Side-chain swaps in a minibinder against a DUF1027 protein

The starting design was a helical minibinder of 79 residues, lying with its second and third helices against a DUF1027 domain-containing protein from the Terrabacteria group.

Target sequence: MIIETEVGSFEIVKNYRDAFDITKFVERYVDVAFDRYTYIVGDMASDILRLRGFSQDPKGVNGYKKIPDYINESCNHNCPFYVLKRIKKEQVKV

Starting binder: MSLKEAVKELVKAKGGSEKEKRAFLMEILDKVNEGLQDYLDYLYLMKSRSSGKEKEKYERQIEEVQQFMRSFADMIMNI

Co-folded model of the target and the binder:
Amino acid sequence: MIIETEVGSFEIVKNYRDAFDITKFVERYVDVAFDRYTYIVGDMASDILRLRGFSQDPKGVNGYKKIPDYINESCNHNCPFYVLKRIKKEQVKV
Amino acid sequence: MSLKEAVKELVKAKGGSEKEKRAFLMEILDKVNEGLQDYLDYLYLMKSRSSGKEKEKYERQIEEVQQFMRSFADMIMNI
């Protein structure tokens, strides 16, 4: 499922327990913190939305392969969470 | 010594290729953002529990943190 937002276009890769709320996502999105990441994980472990960015490089410091470990640490009691993948728009010719 | 100069000294001490130095700068940015995101989580929780002037206080603090994040990221990108 693909979503269009004011902070970008994303594919919802995972939406565990219907966690995704576009209003909360946009509110918590900080461009300089997330724009360079291909993946964004949101979780509701503390009754507020937390966002974390992960890179397309699977072996990097914040590589996307670390997402399962992050979710296991942040969602100890099966909390709602989602995983978004950024959709790159067609490059505009200049 | 400014924050920008301190970061430049860390990168100089680290050494390596331009690619390796840029990767180290990105690691620094990631670690700082992780800490600031934790602080933002706290501020949003406190905002959710507040009303009136107290809520406005947390809203201002959130904006200040986000502005710092933008300034710091810009600094990192321009080193």

Helix 2 supplied most of the interface. Its Asp30, Asp41 and Lys47 formed salt bridges with target Arg36, Arg28 and Glu27, respectively, while its Gln37, Tyr44 and Leu45 rested against target Phe34, Arg28 and Ile48. Helix 3 covered the target's Val30, Asp31 and Val32. However plausible they seem, all structures and binding effects here were computed, not measured.

1. The first swap, Arg70Leu on helix 3, removed an arginine that paired with target Asp31 and leaned on Val32. Predicted binding was weaker. Leucine kept the Val32 contact but apparently could not make up for the lost salt bridge, and binder Tyr44 also left target Glu27.

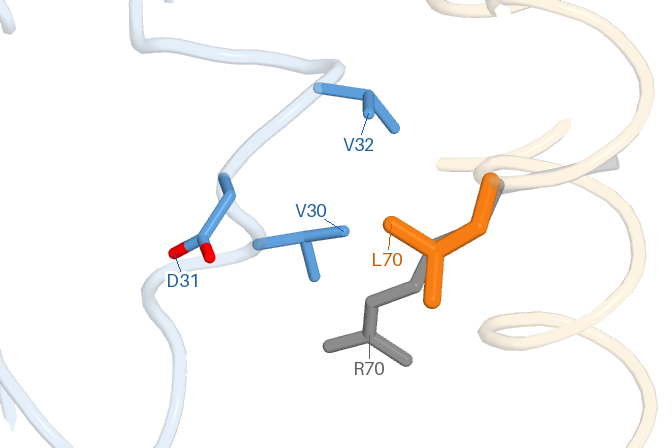
Arg70Leu by target Val30, Asp31 and Val32, with the old side chain gray, the new one orange and target residues blue. Dashes in these pictures mark polar contacts in a single prediction; the description keeps to bonds found in a majority of the models.

2. Leu29Ile altered a helix 2 residue that only grazed target Arg36. The ranking hardly moved, and the starting design remained the current lead. Isoleucine made no lasting contact, suggesting that little depended on this one.

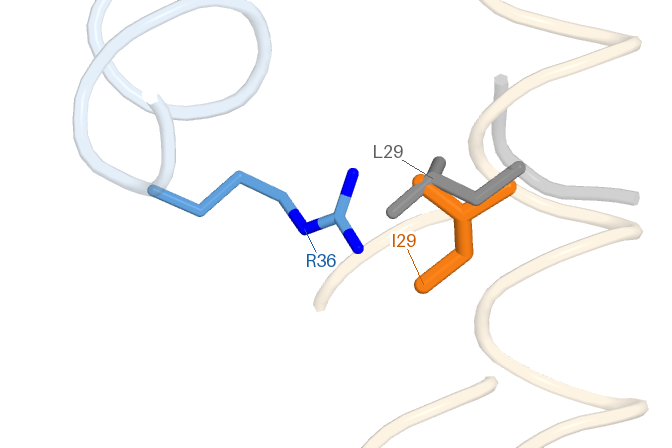
Leu29Ile beside target Arg36.

3. Asp41Gly took away the helix 2 side chain that bridged to target Arg28 and lay against Arg50. It came out behind in the prediction. Glycine merely brushed target Arg28 and Ile48, and binder Lys47 and Gln66 lost their contacts, although Gln37 gained a hydrogen bond to the target backbone. The missing charge pair probably mattered, and glycine may also have loosened the helix.

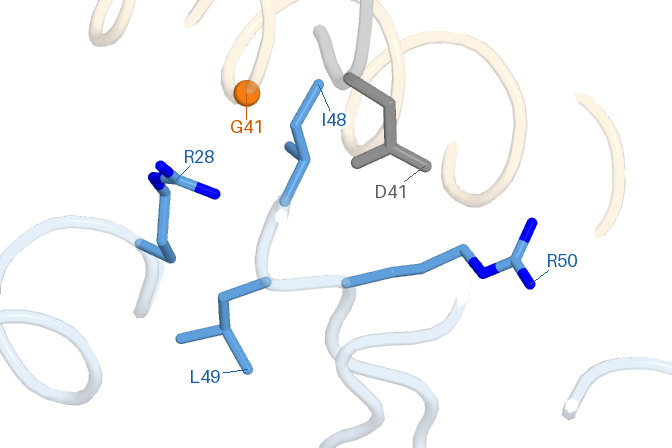
Asp41Gly with target Arg28, Ile48 and Arg50.

4. Asp38Thr came together with Ala73His. The aspartate, on helix 2, had no steady partner, while the alanine, on helix 3, touched target Val32. The pair ranked better and became the current lead. Threonine just reached target Arg52 and histidine stayed on Val32, perhaps covering it more fully, but neither swap could be credited alone.

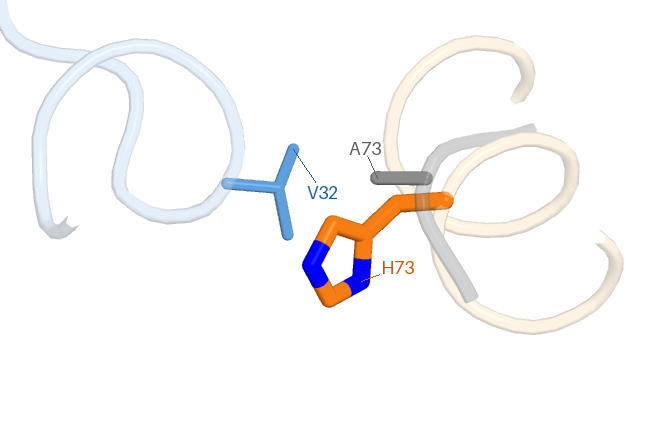
Ala73His against target Val32.

5. Gln37Val changed the helix 2 residue resting on target Phe34. Predicted binding was stronger, and the swap was carried forward. Valine kept that contact, and a compact nonpolar group plausibly suited the aromatic ring better than an amide. Elsewhere, binder Asn33 gained a hydrogen bond to the backbone of target Val32, while binder Lys47 lost its salt bridge.

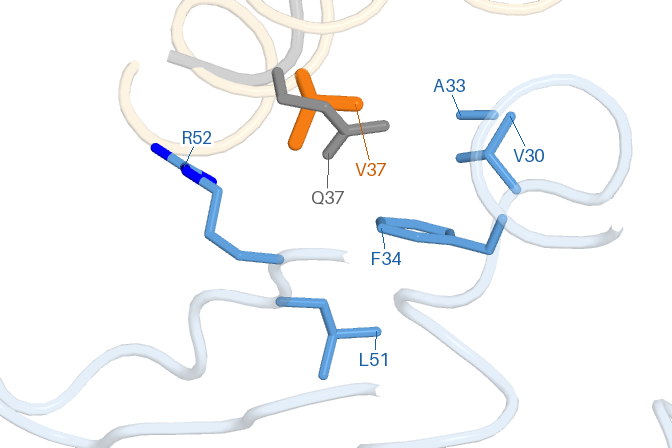
Gln37Val among target Val30, Phe34 and Leu51.

6. Lys31Leu replaced a helix 2 lysine with no consistent target contact. The predicted effect was neutral, so lysine stayed. Leucine found no partner either, which probably left its hydrophobic surface unused.

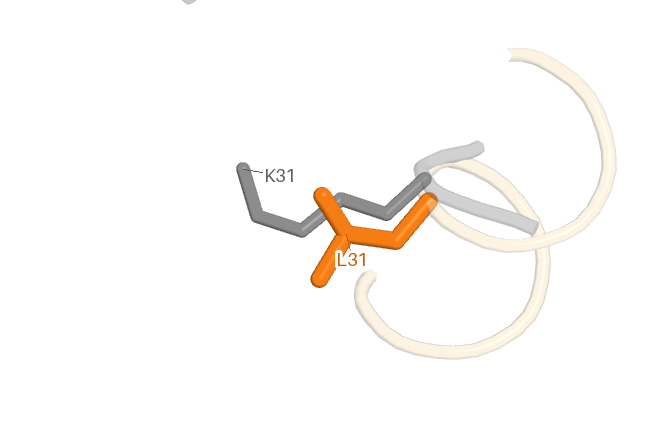
Lys31Leu, with no target residue near enough to draw.

7. Leu40Lys and Tyr44Arg were made together on helix 2, where the leucine skimmed target Arg28 and Val30 and the tyrosine lay across target Glu27, Arg28 and Ile48. By the model, this variant was far less likely to bind. It could not be placed reliably on the target, leaving no contacts to read. Repulsion from Arg28 and loss of the ring were both possible causes.

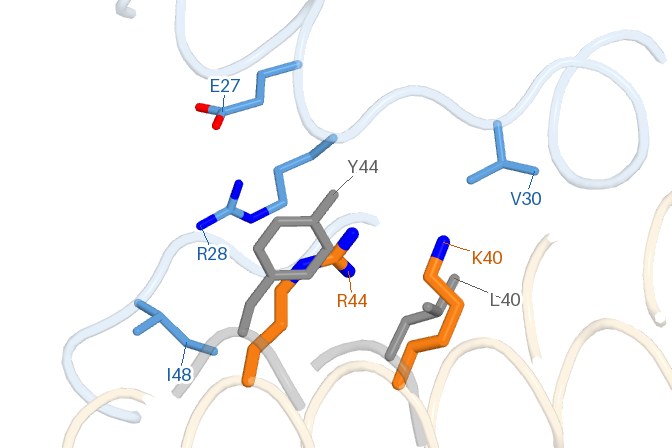
Leu40Lys and Tyr44Arg with target Glu27, Arg28, Val30 and Ile48.

8. Arg70Tyr and His73Ala replaced the helix 3 partners of target Asp31 and Val32, respectively. The result was level with the current lead and was not kept. Both new residues touched Val32. Tyrosine packing may have offset the lost salt bridge in a way that leucine had not in the starting design.

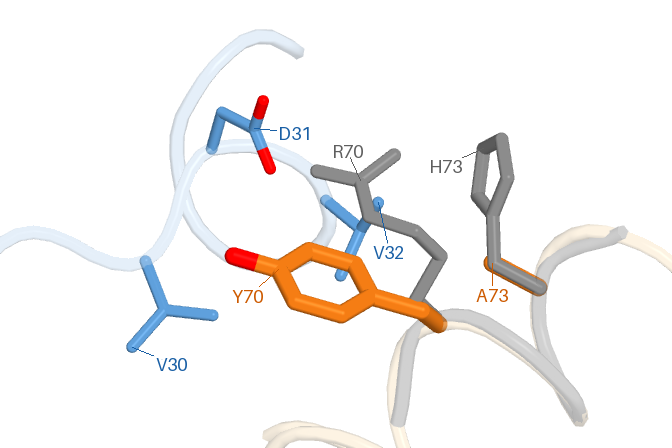
Arg70Tyr and His73Ala near target Val30, Asp31 and Val32.

9. Tyr44Trp enlarged the ring lying on target Glu27, Arg28 and Ile48, while Arg70His replaced the arginine paired with target Asp31. Predicted binding was about the same, and neither was retained. Tryptophan held only Arg28, and histidine hydrogen-bonded to Asp31 and touched target Val32. Each seemingly preserved enough of its predecessor's role.

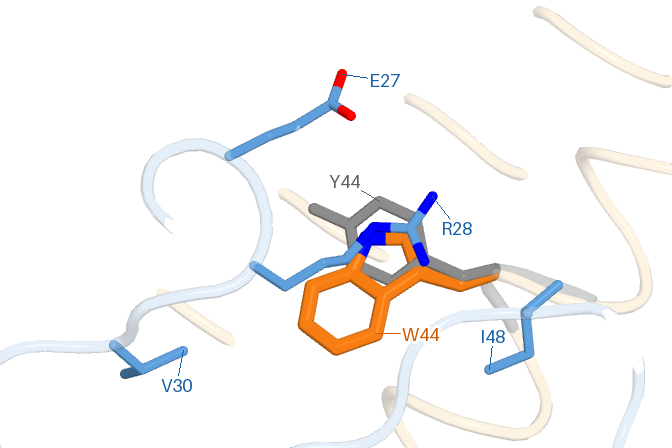
Tyr44Trp with target Glu27, Arg28 and Ile48.

10. Thr38Asp and His73Ala reversed the fourth trial. By now the threonine was hydrogen-bonded to target Arg52, with the histidine still on target Val32. The reversal ranked about equal, leaving the current lead in place. Aspartate formed a salt bridge with Arg52, and alanine still reached Val32. That bridge, absent before Gln37Val, might explain why the earlier advantage had faded.

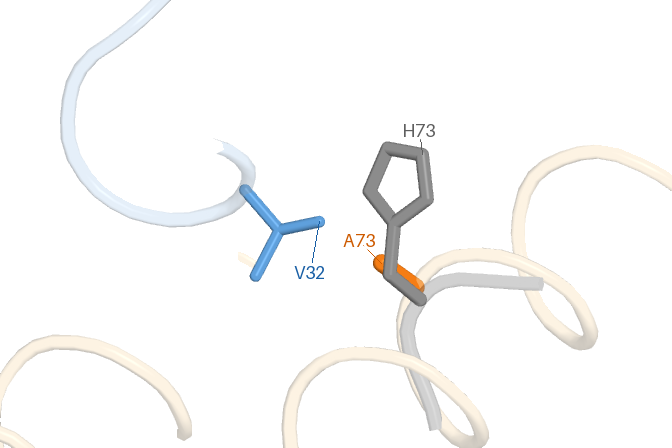
His73Ala against target Val32.

11. Leu40Glu put an acid where leucine lightly touched target Arg28 and Val30. The prediction showed no real change, so leucine remained. Glutamate only grazed Val30. Binder Glu27, Asp30 and Glu34 gained contacts with target Val61, Tyr37 and Arg52, respectively, but these apparently brought no net benefit.

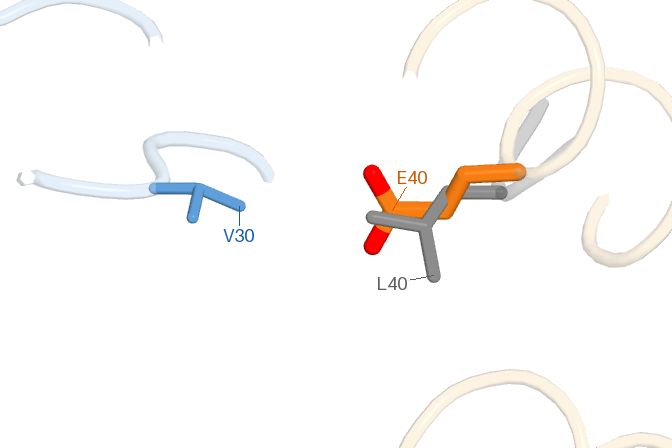
Leu40Glu beside target Val30.

12. Asn33Tyr and Leu45Ala altered two helix 2 residues. The asparagine hydrogen-bonded to the backbone of target Val32 and touched Ala33, and the leucine sat against target Ile48. The predicted effect was negative. Tyrosine lay on Val32 and Ala33 without the hydrogen bond, while alanine scarcely reached Ile48. Either loss could have been responsible.

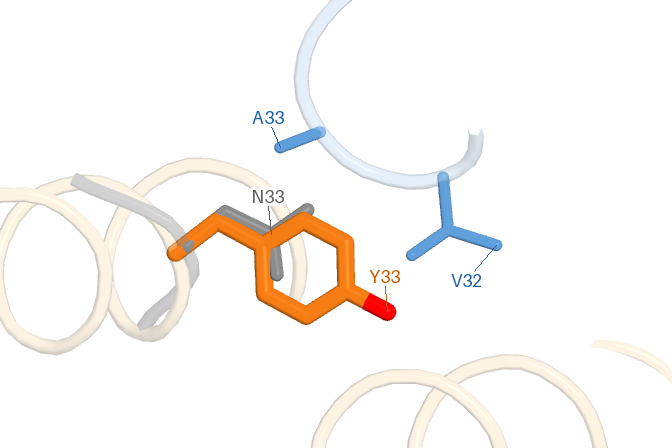
Asn33Tyr by target Val32 and Ala33.

13. Tyr44Phe removed just the hydroxyl from the ring over target Glu27, Arg28 and Ile48. It finished even in the prediction, and tyrosine was kept. Phenylalanine held the same neighbours, and binder Lys47 regained its bridge to target Glu27. The ring therefore seemed to be the useful part.

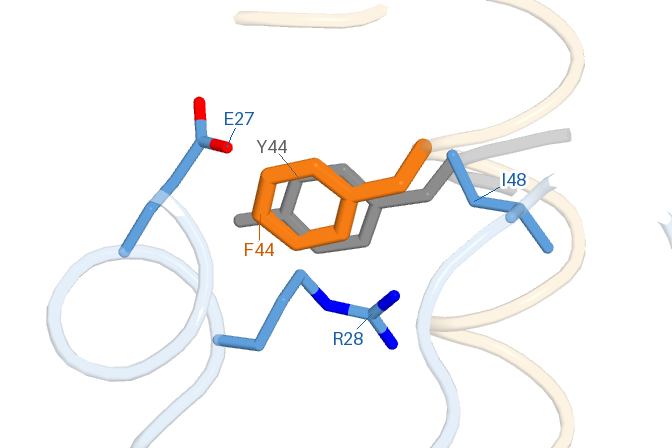
Tyr44Phe with target Glu27, Arg28 and Ile48.

14. Asp41Trp was combined with Tyr44Asn. The aspartate bridged target Arg28 and Arg52 and touched Arg50, while the tyrosine covered target Glu27, Arg28 and Ile48. This variant ranked far worse. The binder shifted, with tryptophan against target Arg28, Arg50 and Leu51 and hydrogen-bonded to the Arg28 backbone. Asparagine found no stable partner, and binder Leu45 left Ile48. The new packing probably could not replace the charge pairs and the ring together.

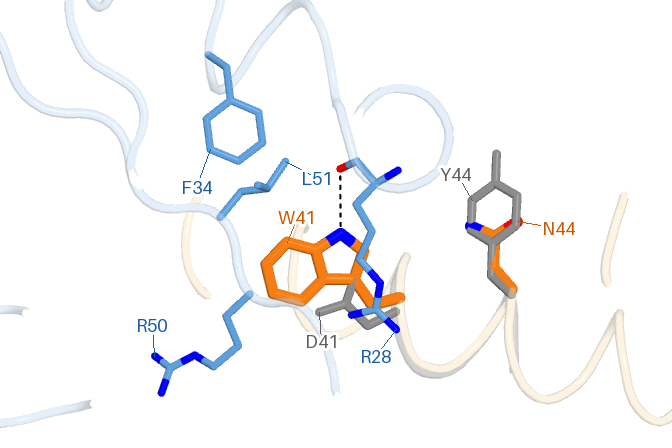
Asp41Trp and Tyr44Asn near target Arg28, Arg50 and Leu51, with the old binder laid onto the new pose.

15. Glu64Ala trimmed a helix 3 residue with no regular target partner. Predicted binding was essentially unchanged, and the swap was dropped. Alanine had no partner either, as expected for a position outside the interface.

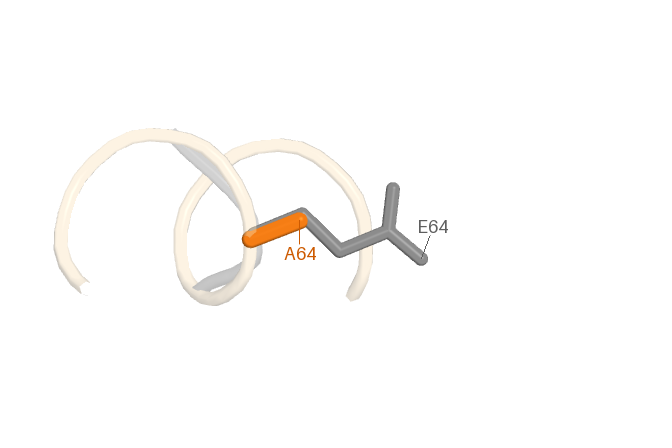
Glu64Ala, with no target residue within drawing range.

16. Glu34Asn shortened and neutralized a helix 2 residue in glancing contact with target Asn62. It came out ahead in the prediction and became the current lead. Asparagine hydrogen-bonded to Asn62 and lay against target Arg52. Binder Glu27, Leu29 and Asp30 gained contacts with target Val61, Arg36 and Tyr37, respectively, though binder Asn33 lost its hydrogen bond. The smaller amide may have let the helix settle against these loops.

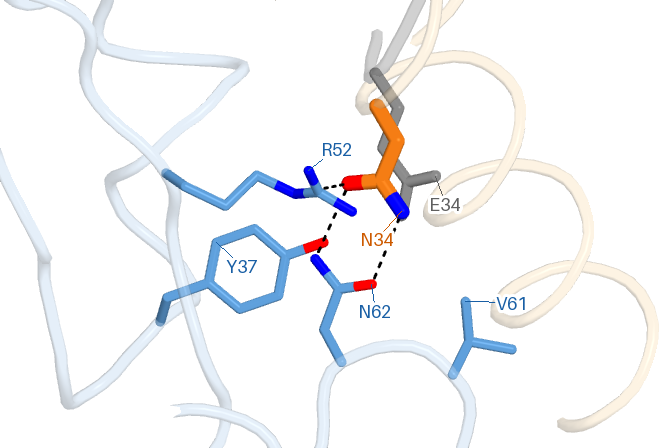
Glu34Asn among target Tyr37, Arg52, Val61 and Asn62.

17. Leu40Glu was tried again, with the leucine still skimming target Arg28 and Val30. This time the predicted effect was positive, and the swap was kept. Glutamate again only brushed Val30, so its own contacts did not explain the gain, but binder Asn33 now touched target Ala33 and hydrogen-bonded to its backbone. Only Glu34Asn distinguished this from trial 11, and perhaps removing one acid had made another more welcome.

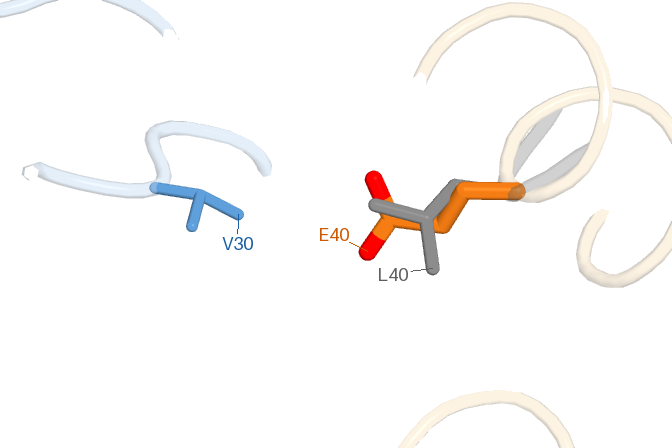
Leu40Glu next to target Val30.

18. Met69Phe replaced the helix 3 methionine lying on target Val30. The model made this variant less likely to bind. The ring sat on target Val32 and Ala33 instead, suggesting that flexible methionine fitted against Val30 in a way that rigid phenylalanine could not.

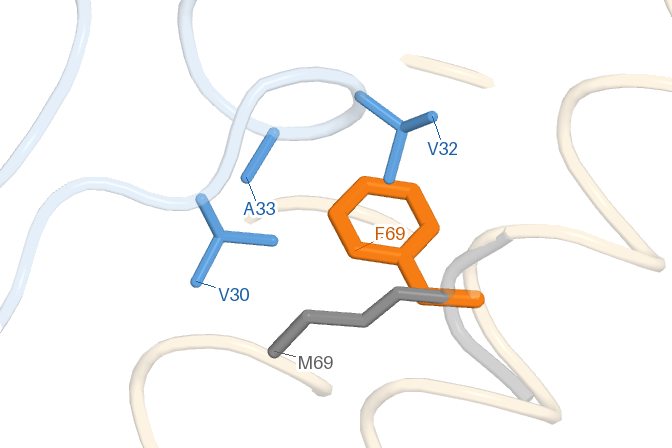
Met69Phe with target Val30, Val32 and Ala33.

19. Asp30Val changed the helix 2 aspartate that paired with target Arg36, hydrogen-bonded to Tyr37 and rested against Tyr37 and Val61. Predicted binding was far weaker. No trustworthy placement emerged, probably because valine could supply neither the charge nor the hydrogen bond holding this part of the helix.

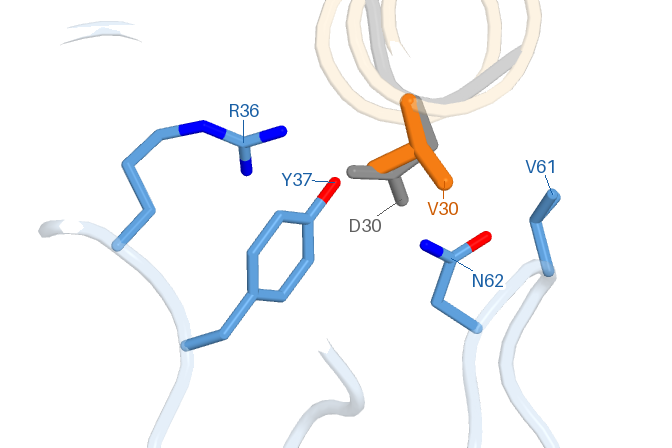
Asp30Val laid onto the earlier design's pose, near target Arg36, Tyr37 and Val61.

The best design overall came from trial 17 and ranked far better than the start, with a confidently predicted interface. It carried Glu34Asn, Gln37Val, Asp38Thr, Leu40Glu and Ala73His.

Final binder: MSLKEAVKELVKAKGGSEKEKRAFLMEILDKVNNGLVTYEDYLYLMKSRSSGKEKEKYERQIEEVQQFMRSFHDMIMNI

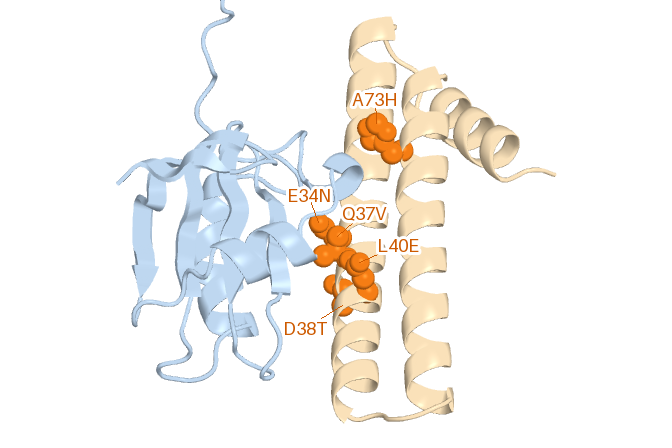
The final complex, with the target pale blue, the binder pale orange and side chains that differ from the start as orange spheres.

The predictions favored a binder whose helix 2 met the target's arginines with acids: Asp30 for target Arg36 and Tyr37, and Asp41 for target Arg28. Between these, they preferred a short amide at binder position 34, facing target Asn62, and a small nonpolar residue at 37, over target Phe34. Glutamate at 40 helped only once Asn34 was present. Position 44 accepted each aromatic ring tried, while the advantage of Thr38 with His73 depended on the surrounding sequence.

On helix 3, the predictions favored methionine at 69 against target Val30. Position 70 suited arginine and, in paired swaps, tolerated histidine or tyrosine, whereas leucine fell behind. The clearest things to avoid were removing the acids at 30 and 41 and putting phenylalanine at 69. Paired swaps also cautioned against positive charges at 40 and 44, against losing the ring at 44, and against giving up Asn33 together with Leu45.